# Antibody recognition of a HIT domain-containing protein

The target is a HIT domain-containing protein from Candidatus Woesebacteria. The site addressed here is one face of a helix, together with the loop that follows it and a neighboring stretch of strand and loop. The binder is an antibody Fv. All structures and effects on binding are computed by structure prediction, not measured.

Target sequence: MEECIFCQIVKGQTGTKIEKETDNLIVFRDINPQAAIHLLIVPKKHIKDLGDLEDKVWKEIKDISVIMASDRGAKGFRLIHNSGDAASIPHLQVHFLADVTPGRAQ

Starting design: VH: QVQLVQSGAEVKKPGASVKVSCKASGYTFTDYLINWMRQAPGQGLEWMGWIYPQYNGTTYADKFQGRVTFTLDTSISTAYMELSRLRSDDTAVYYCARRDMKSDSLDYWGQGTLVTVSS VL: DVVMTQSPLSLPVTLGQPASISCRSSQSLVHVYGKNNLHWYLQKPGQSPQLLIYLASNRFSGVPDRFSGSGSGTDFTLKISRVEAEDVGVYYCMQTPRAPFTFGQGTKLEIK

Predicted structure:
């Protein structure tokens, strides 16, 4: 919906610092970071469901993520997408977490 | 053969804007980032940021954020750098360069564009 | 910001003699793929910079084999085994793993 917080950020209504912007994406810092570098990659179009995301935008998310990891000199990075009830905001986002390791609790 | 050809020298007054072009040939324009650098007279090189032609994505160095804009015309394989609110310390040679996507090196450079800011 | 420190800043060399330029970064330049993202450029008088060495040690196409690069992590070296007149100019190292991408101050090589 146009009134969700991510839509407001896309429209420049919140004062959020945009780290990167493309034709289809905005990238900004997560306010509750879970890693030394924690960015949100957010389509400008309000899309809730990963299945409705165009393949070209998914490829764009991948290509931008690789460049961001390179530009930050990241030793490793993780991409996380939370769909459905796993998502805290009903606007598609991909978490970019940099300088992370493969270790995690199983 | 990869070639980047830049627009000619510019003389500007303080407070004006300048737009430098960078025309690419000899490769698929949308596959490589274009980086912008500048070099003040007698000084070293300073990175200004890049543009990703495939996605029209940009990154600006913090020093230039809010004053510089990178744009494209992909139909003529051309990138543009516009710097606004010019000051005398913006006098420099401005370069575009292609970023090799595997090594992250700047493998081919334009010839440079002298921008002189004087009152 | 990653600070790149070159030494020396001025390098007068006799023709045919070796030359060595040091570049030190304030942080490790190891990339996500284990590469040392340090590049060397030569700017000849009146020209734009040209790539010499990429990823610390790889010669760019057309660069003579008298140029070599070495080092890892934070300490890098460019060597010229026998300096020729055409080698005159300013040498820059550049790091790319951490934006803003930064250059060393430059080392001016001259024939004495």

Numbering is sequential along each chain. In the starting model, heavy-chain CDR-H2 reaches target Lys20, Thr22 and Asp23 and lies along the helix from Lys59 to Asp71. CDR-H1 touches target Ile67, while CDR-H3, CDR-L1 and CDR-L3 gather around the end of the helix, from Ser70 to Lys75. Each mutant is compared with its parent, the best design up to that point.

## 1. Heavy-chain G57H and light-chain H31T

In the mutant carrying heavy-chain G57H and light-chain H31T, predicted recognition of the target is far poorer. In the parent, heavy-chain Gly57 grazes target Glu21 and Thr22, while light-chain His31 rests on target Ser70 and hydrogen-bonds to it. The mutant has no reliable pose. Crowding in CDR-H2 and loss of the serine contact are both plausible causes, and neither mutation is kept.

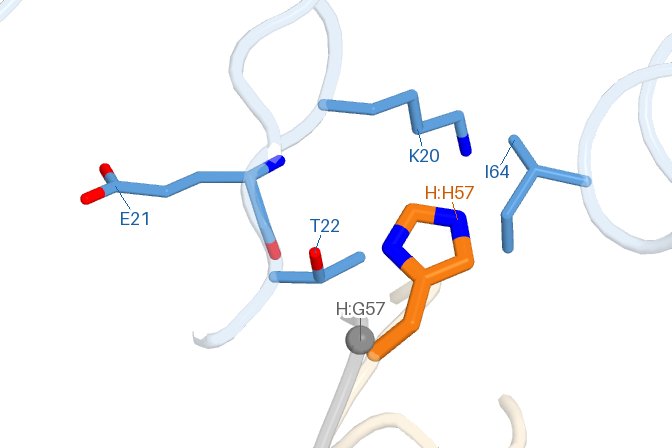
Heavy-chain G57H beside target Lys20, Glu21, Thr22 and Ile64, with the old side chain gray, the new one orange and the target residues blue. Dashes in these pictures mark polar contacts in a single prediction; the text counts only contacts that most of the models share.

## 2. Heavy-chain Y55L

Heavy-chain Y55L is predicted to weaken binding greatly and is set aside. The parent's CDR-H2 tyrosine lies against target Thr22, Glu60 and Asp63, hydrogen-bonds to Lys59 and Asp63, and pairs its backbone with that of Asp23. With leucine, the Fv cannot be placed with confidence. Leucine is hydrophobic but has neither ring nor hydroxyl, which suggests that nonpolar bulk alone does not satisfy this polar patch.

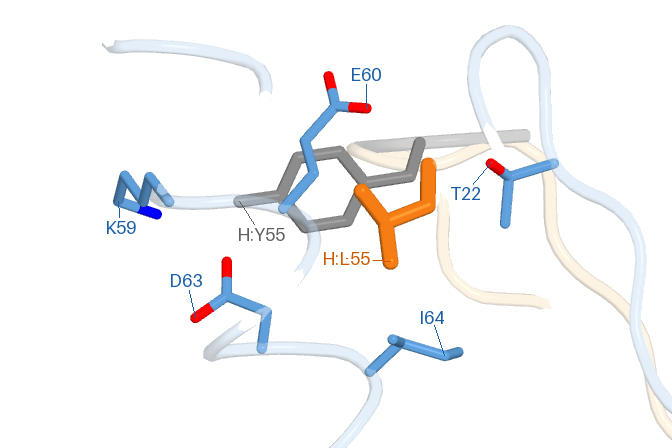
Heavy-chain Y55L among target Thr22, Lys59, Glu60, Asp63 and Ile64.

## 3. Heavy-chain Q54K and Y55R

As a result of heavy-chain Q54K and Y55R, much predicted affinity is lost, and the parent stands. Heavy-chain Gln54 only brushes target Lys59, where a lysine could meet repulsion. Arginine at position 55 might seem suited to target Glu60 and Asp63, but no dependable complex emerges. Charge may be a poor substitute for the tyrosine's fit, although the two mutations cannot be judged separately.

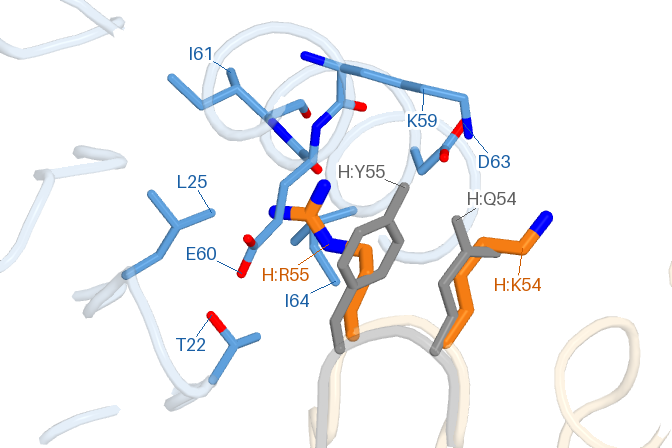
Heavy-chain Q54K and Y55R, laid onto the parent's pose, near target Thr22, Lys59, Glu60 and Asp63.

## 4. Heavy-chain Y55K and light-chain P97N

Modeling suggests that, with heavy-chain Y55K and light-chain P97N, the binder loses much of its affinity. Lysine removes the ring that lies on target Thr22, Glu60 and Asp63. In CDR-L3, asparagine replaces a proline whose backbone hydrogen-bonds to those of target Arg72 and Gly73. The new contacts are uncertain, but Y55L makes the missing tyrosine the likelier cause. The pair is dropped.

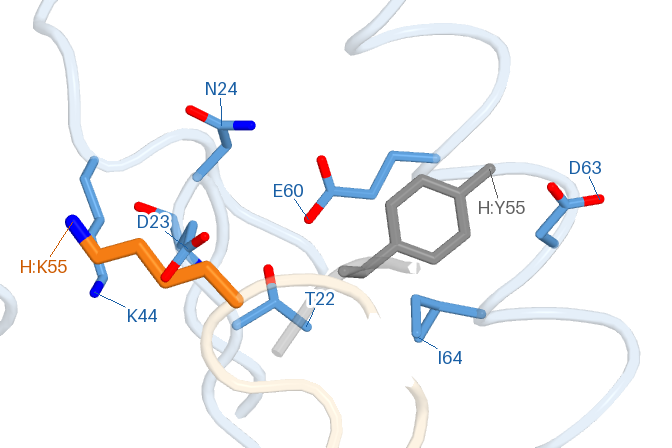
Heavy-chain Y55K, superposed on the parent's pose, near target Thr22, Asp23, Glu60 and Asp63.

## 5. Heavy-chain G57A and light-chain R98Y

The predicted outcome of heavy-chain G57A and light-chain R98Y is a gain in binding, and this mutant becomes the parent. The alanine's methyl group settles against target Thr22, which glycine scarcely reaches. Light-chain Arg98 only skims target Asp71, Arg72 and Gly73, whereas tyrosine lies against the latter two.

Nearby, heavy-chain Tyr55 gains contact with target Ile64, and heavy-chain Thr58 forms a backbone hydrogen bond to target Lys20. Closer seating of CDR-H2 may contribute, as may removing a positive charge near target Arg72, but neither mutation can take sole credit.

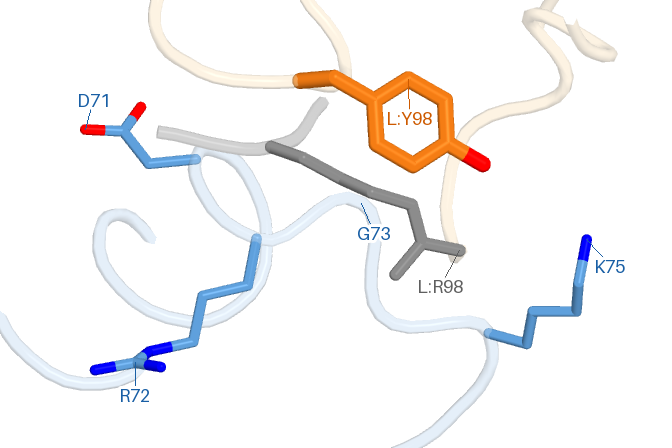
Light-chain R98Y beside target Asp71, Arg72, Gly73 and Lys75.

## 6. Light-chain Y98S and A99V

With light-chain Y98S and A99V in place, predicted binding rises, and both are carried forward. Serine gives up the tyrosine's packing on target Arg72 and Gly73. Valine keeps the alanine's main-chain hydrogen bond to target Asp71 and adds packing against that residue.

Heavy-chain Thr59 gains a hydrogen bond to target Asp71, while heavy-chain Asp104 loses its bond to target Ser70. Light-chain Pro97 trades its backbone bond with target Gly73 for contact with Ser70. The ring at position 98 appears dispensable, at least with valine beside it.

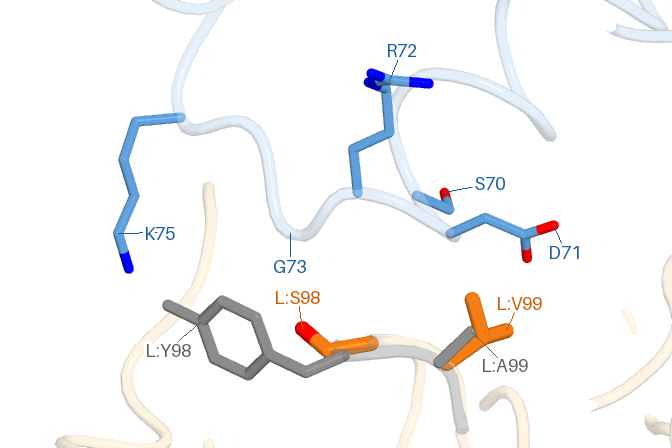
Light-chain Y98S and A99V beside target Ser70, Asp71, Arg72 and Gly73.

## 7. Heavy-chain W50N and light-chain V32Y

In the mutant with heavy-chain W50N and light-chain V32Y, modeled recognition is much poorer, so the parent remains. Heavy-chain Trp50 covers target Ile67 and Asp71 and hydrogen-bonds to the aspartate, whereas asparagine makes no lasting contact. Heavy-chain Tyr52 also leaves target Ile64, and heavy-chain Thr59 loses its bond to target Asp71. Light-chain Tyr32 keeps the valine's contact with target Lys75 and adds Ala69, so the loss more probably stems from the missing indole.

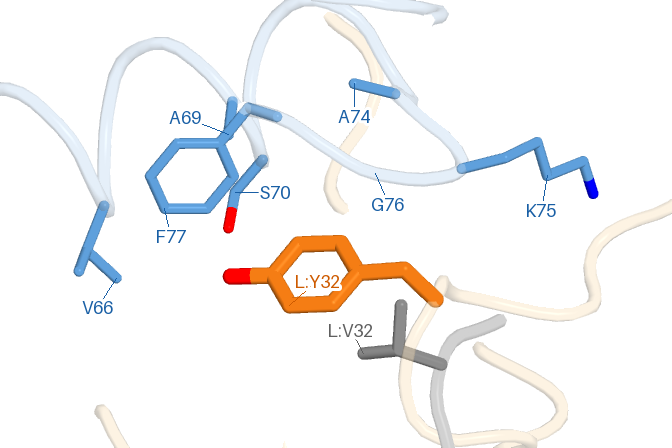
Light-chain V32Y near target Ala69, Ser70, Ala74 and Lys75.

## 8. Heavy-chain A57H and T59Y

Heavy-chain A57H and T59Y are expected to weaken binding severely and are not retained. In this parent, the alanine lightly touches target Glu21, Thr22 and Ile64, and the threonine hydrogen-bonds to target Lys20 and Asp71. No trustworthy pose results once both carry rings. Histidine at position 57 again accompanies a large loss, hinting at limited room, though again it has a partner mutation.

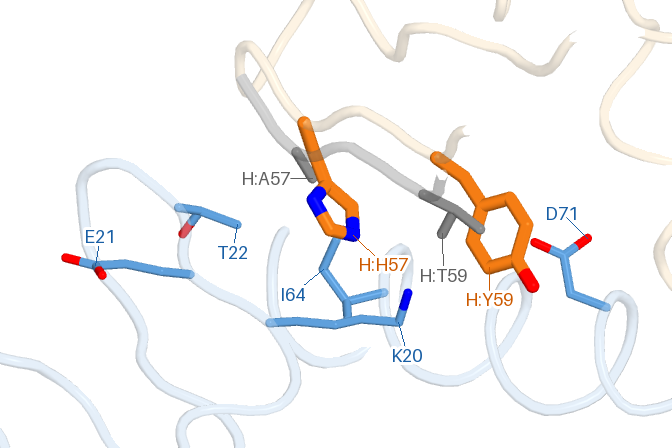
Heavy-chain A57H and T59Y near target Lys20, Glu21, Thr22, Ile64 and Asp71.

## 9. Light-chain P97N

As a result of light-chain P97N, predicted affinity is gained, and the mutant becomes the parent. Proline rests against target Ser70, whereas asparagine makes a main-chain hydrogen bond with target Gly73. Light-chain His31 now hydrogen-bonds to the side chain and backbone of target Ser70, and heavy-chain Asp104 regains its bond to that serine. Heavy-chain Thr59 loses its bond to target Asp71.

Releasing proline's constraint on the backbone plausibly lets the loops fit the end of the helix better. The result also points to Y55K as the liability in mutant 4, although the backgrounds differ.

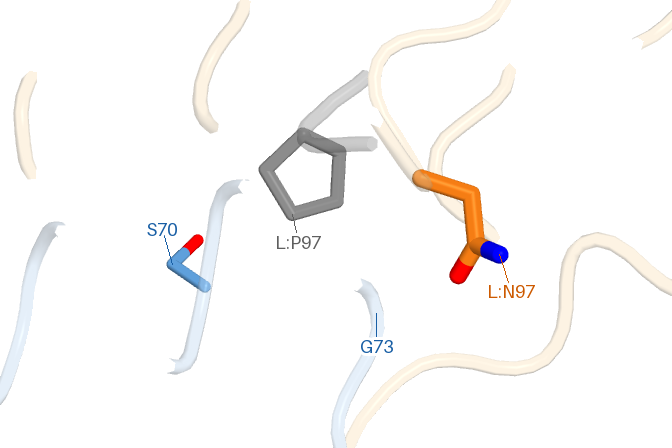
Light-chain P97N beside target Ser70 and Gly73.

## 10. Heavy-chain W50R

Modeling suggests that heavy-chain W50R costs the binder much of its affinity, and the tryptophan stays. Arginine could in principle pair with target Asp71, yet it yields no well-defined complex. Tryptophan offers both a hydrogen bond to that aspartate and a broad, rigid face for target Ile67. Together with W50N, this suggests that a hydrogen-bond donor alone is insufficient.

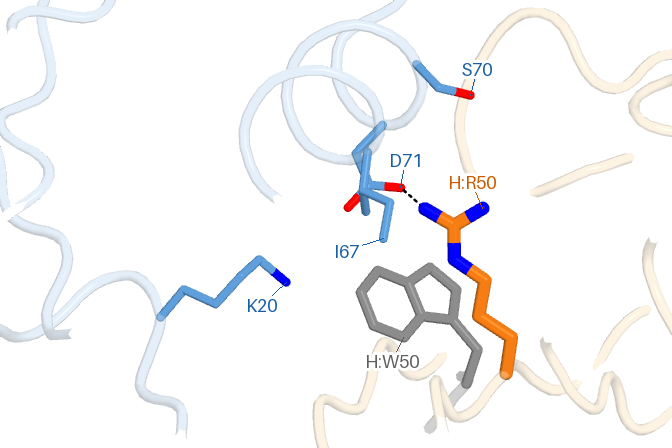
Heavy-chain W50R near target Lys20, Ile67, Ser70 and Asp71.

## 11. Light-chain V30W and V99Y

The computed outcome of light-chain V30W and V99Y is a loss of binding, and both valines stay. Tryptophan keeps the backbone bond to target Lys75 and adds packing there. Tyrosine touches and hydrogen-bonds to target Asp71 but lacks the valine's main-chain pairing.

Light-chain His31 and Phe101 gain contacts with target Ala74 and Asp71, respectively. However, heavy-chain Leu33, Trp50 and Tyr55 lose their respective packing on target Ile67, Asp71 and Ile64, and heavy-chain Asp104 approaches the like charge of target Asp71. Added light-chain bulk may be unseating the heavy chain.

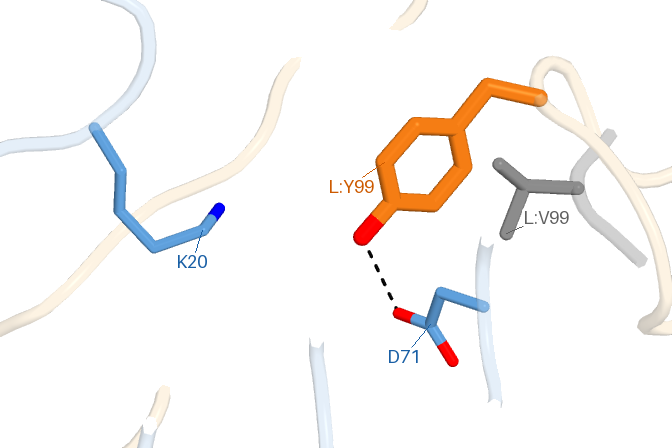
Light-chain V99Y near target Lys20 and Asp71.

## 12. Heavy-chain Y55D

With heavy-chain Y55D in place, predicted binding falls steeply, and the parent is kept. The tyrosine spans target Thr22, Glu60, Asp63 and Ile64, while the aspartate mutant has no convincing placement. A carboxylate may be repelled by the acidic residues here. Since nonpolar and basic replacements also fare badly, loss of the ring and hydroxyl is the more general explanation.

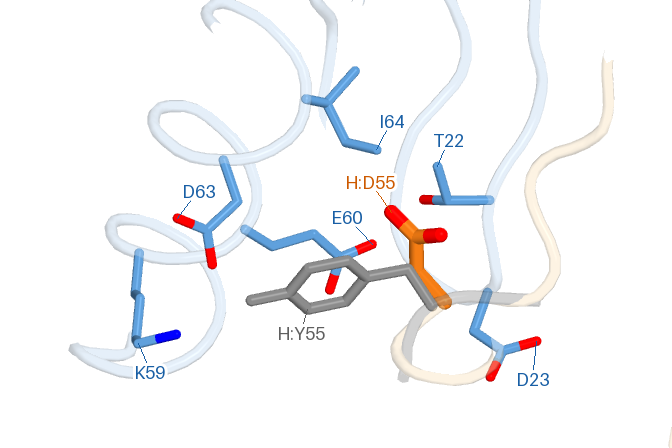
Heavy-chain Y55D, laid onto the parent's pose, among target Thr22, Lys59, Glu60, Asp63 and Ile64.

## 13. Heavy-chain R99W and light-chain V32A

In the mutant combining heavy-chain R99W and light-chain V32A, predicted recognition is far poorer, and neither is adopted. The CDR-H3 arginine forms a salt bridge with target Asp71, whereas tryptophan finds no stable contact. Target Ser70 also loses its hydrogen bond with heavy-chain Asp104 and its backbone bond with light-chain His31. Like valine, light-chain Ala32 touches target Lys75, leaving the arginine's removal as the likelier cause.

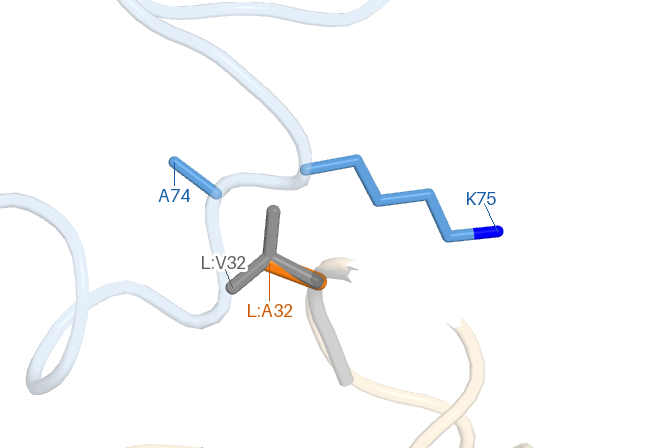
Light-chain V32A beside target Ala74 and Lys75.

## 14. Heavy-chain N56H and light-chain V99K

Heavy-chain N56H and light-chain V99K are predicted to weaken binding, leaving the parent unchanged. Histidine preserves the asparagine's hydrogen bond to target Asp23 and adds packing. Lysine preserves the valine's main-chain bond and packing with target Asp71. These contacts do not explain the loss.

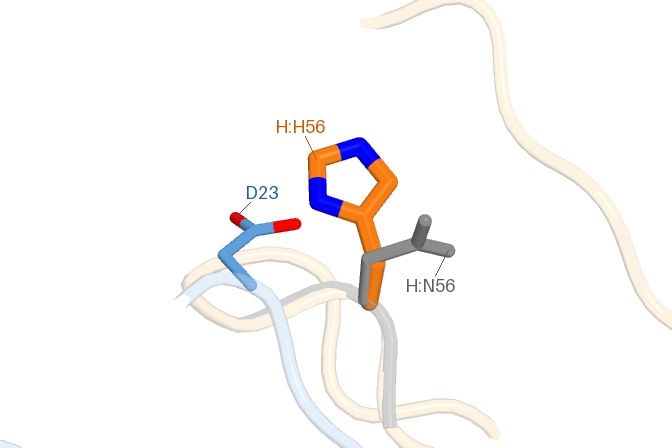
Heavy-chain N56H beside target Asp23.

## 15. Heavy-chain L33K and light-chain S98I

As a result of heavy-chain L33K and light-chain S98I, a great deal of computed affinity is lost, and both are discarded. The CDR-H1 leucine rests on target Ile67, while the serine merely grazes target Asp71, Arg72 and Gly73. The mutant's pose is unresolved. Placing a charge against isoleucine is probably costly, although a contribution from S98I cannot be excluded.

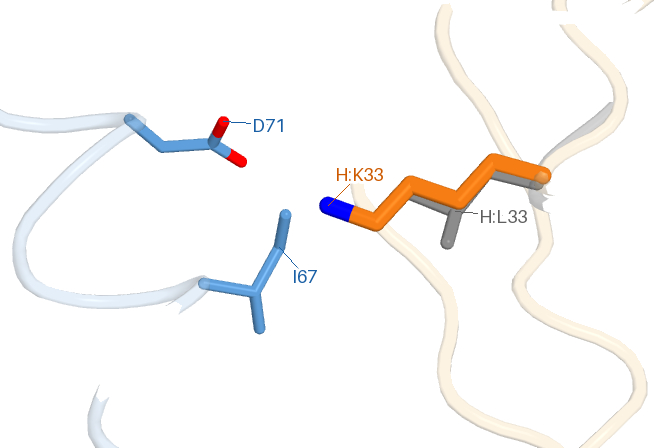
Heavy-chain L33K, superposed on the parent's pose, near target Ile67 and Asp71.

## 16. Light-chain N97P and V99A

Modeling suggests that, with light-chain N97P and V99A, the binder loses affinity, so the parent holds. Both mutations restore starting residues. Proline exchanges the backbone bond to target Gly73 for packing on Ser70, and alanine keeps the backbone bond to target Asp71 without the valine's packing. Hydrogen bonds also disappear between light-chain His31 and target Ser70, and between heavy-chain Asn56 and target Asp23. This agrees with mutant 9 but does not isolate the valine's contribution.

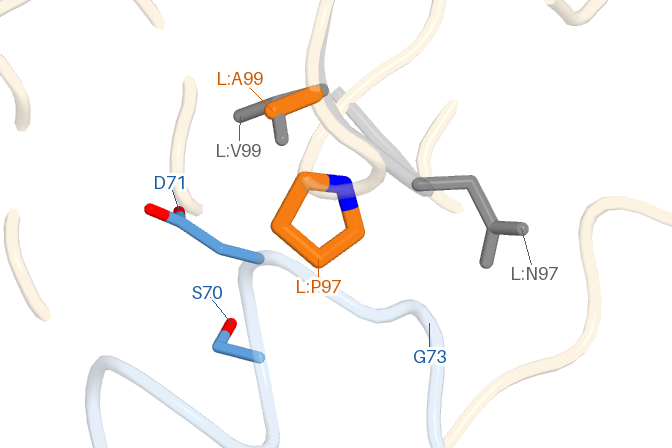
Light-chain N97P and V99A beside target Ser70, Asp71 and Gly73.

## 17. Heavy-chain Y52F and A57L

The predicted outcome of heavy-chain Y52F and A57L is a loss of binding, and the pair is set aside. The ring at position 52 shifts from target Ile64 to Ile67, and leucine reaches target Lys20 as well as Thr22. Heavy-chain Leu33 loses contact with target Ile67, and heavy-chain Tyr55 loses its hydrogen bonds to target Asp23 and Lys59. Either the larger side chain or the missing hydroxyl may displace CDR-H2.

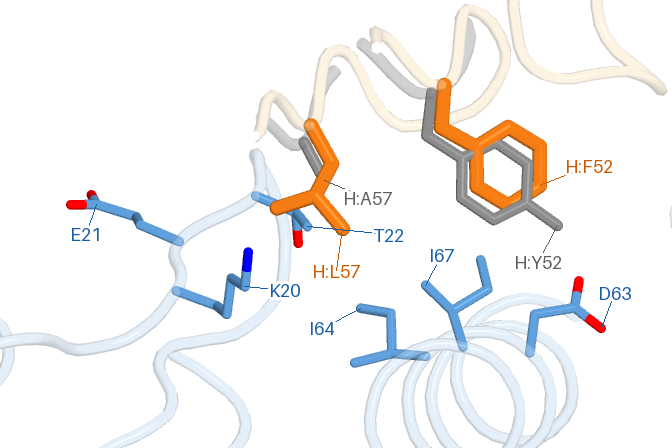
Heavy-chain Y52F and A57L near target Lys20, Thr22, Ile64 and Ile67.

## 18. Heavy-chain N56R

With heavy-chain N56R in place, predicted binding stays about level, and the parent is retained. The asparagine's hydrogen bond to target Asp23 gives way to packing and a salt bridge with the same residue. The cost of desolvating the charges and ordering a long side chain may offset the added attraction.

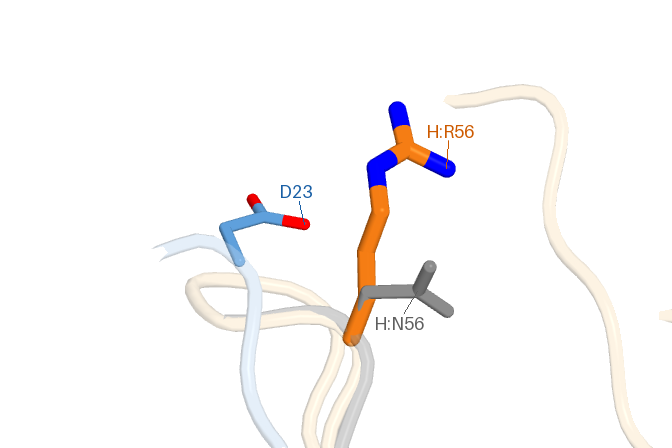
Heavy-chain N56R beside target Asp23.

## The final design and what the target favors

The best design is mutant 9, which differs from the start by heavy-chain G57A and light-chain P97N, R98S and A99V. It is predicted to bind far better than the starting design, and its interface is modeled with confidence.

Final design: VH: QVQLVQSGAEVKKPGASVKVSCKASGYTFTDYLINWMRQAPGQGLEWMGWIYPQYNATTYADKFQGRVTFTLDTSISTAYMELSRLRSDDTAVYYCARRDMKSDSLDYWGQGTLVTVSS VL: DVVMTQSPLSLPVTLGQPASISCRSSQSLVHVYGKNNLHWYLQKPGQSPQLLIYLASNRFSGVPDRFSGSGSGTDFTLKISRVEAEDVGVYYCMQTNSVPFTFGQGTKLEIK

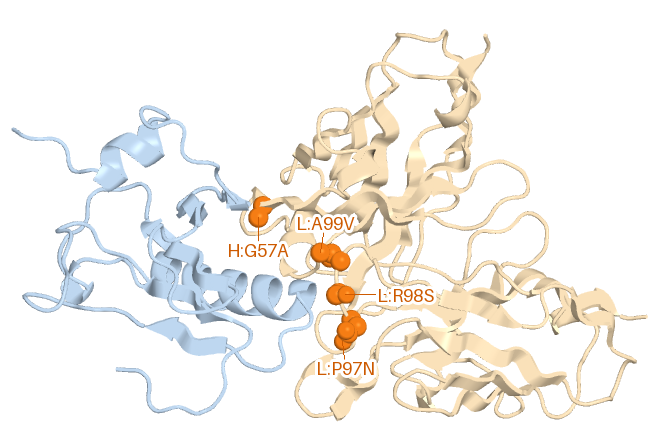
The whole final complex, with the target pale blue, the binder pale orange and the side chains that differ from the start as orange spheres.

The predictions most clearly favor aromatic side chains that both pack and hydrogen-bond: heavy-chain Tyr55 between target Thr22 and the helix around Asp63, and heavy-chain Trp50 across target Ile67 and Asp71. Paired mutations lend less direct support to a nonpolar heavy-chain Leu33 against target Ile67, a positive heavy-chain Arg99 opposite target Asp71, and a small heavy-chain Ala57 beside target Thr22. Heavy-chain position 56 accepts either asparagine or arginine facing target Asp23.

At the end of the helix, the models favor main-chain pairing, from light-chain Asn97 to target Gly73 and from a compact light-chain Val99 to target Asp71, with light-chain His31 bonding to target Ser70. They disfavor replacing either aromatic anchor and restoring proline at light-chain position 97. Less certainly, they also disfavor a charge at heavy-chain position 33 and large side chains at heavy-chain position 57 or light-chain position 99, where new local contacts can come with losses elsewhere in the interface.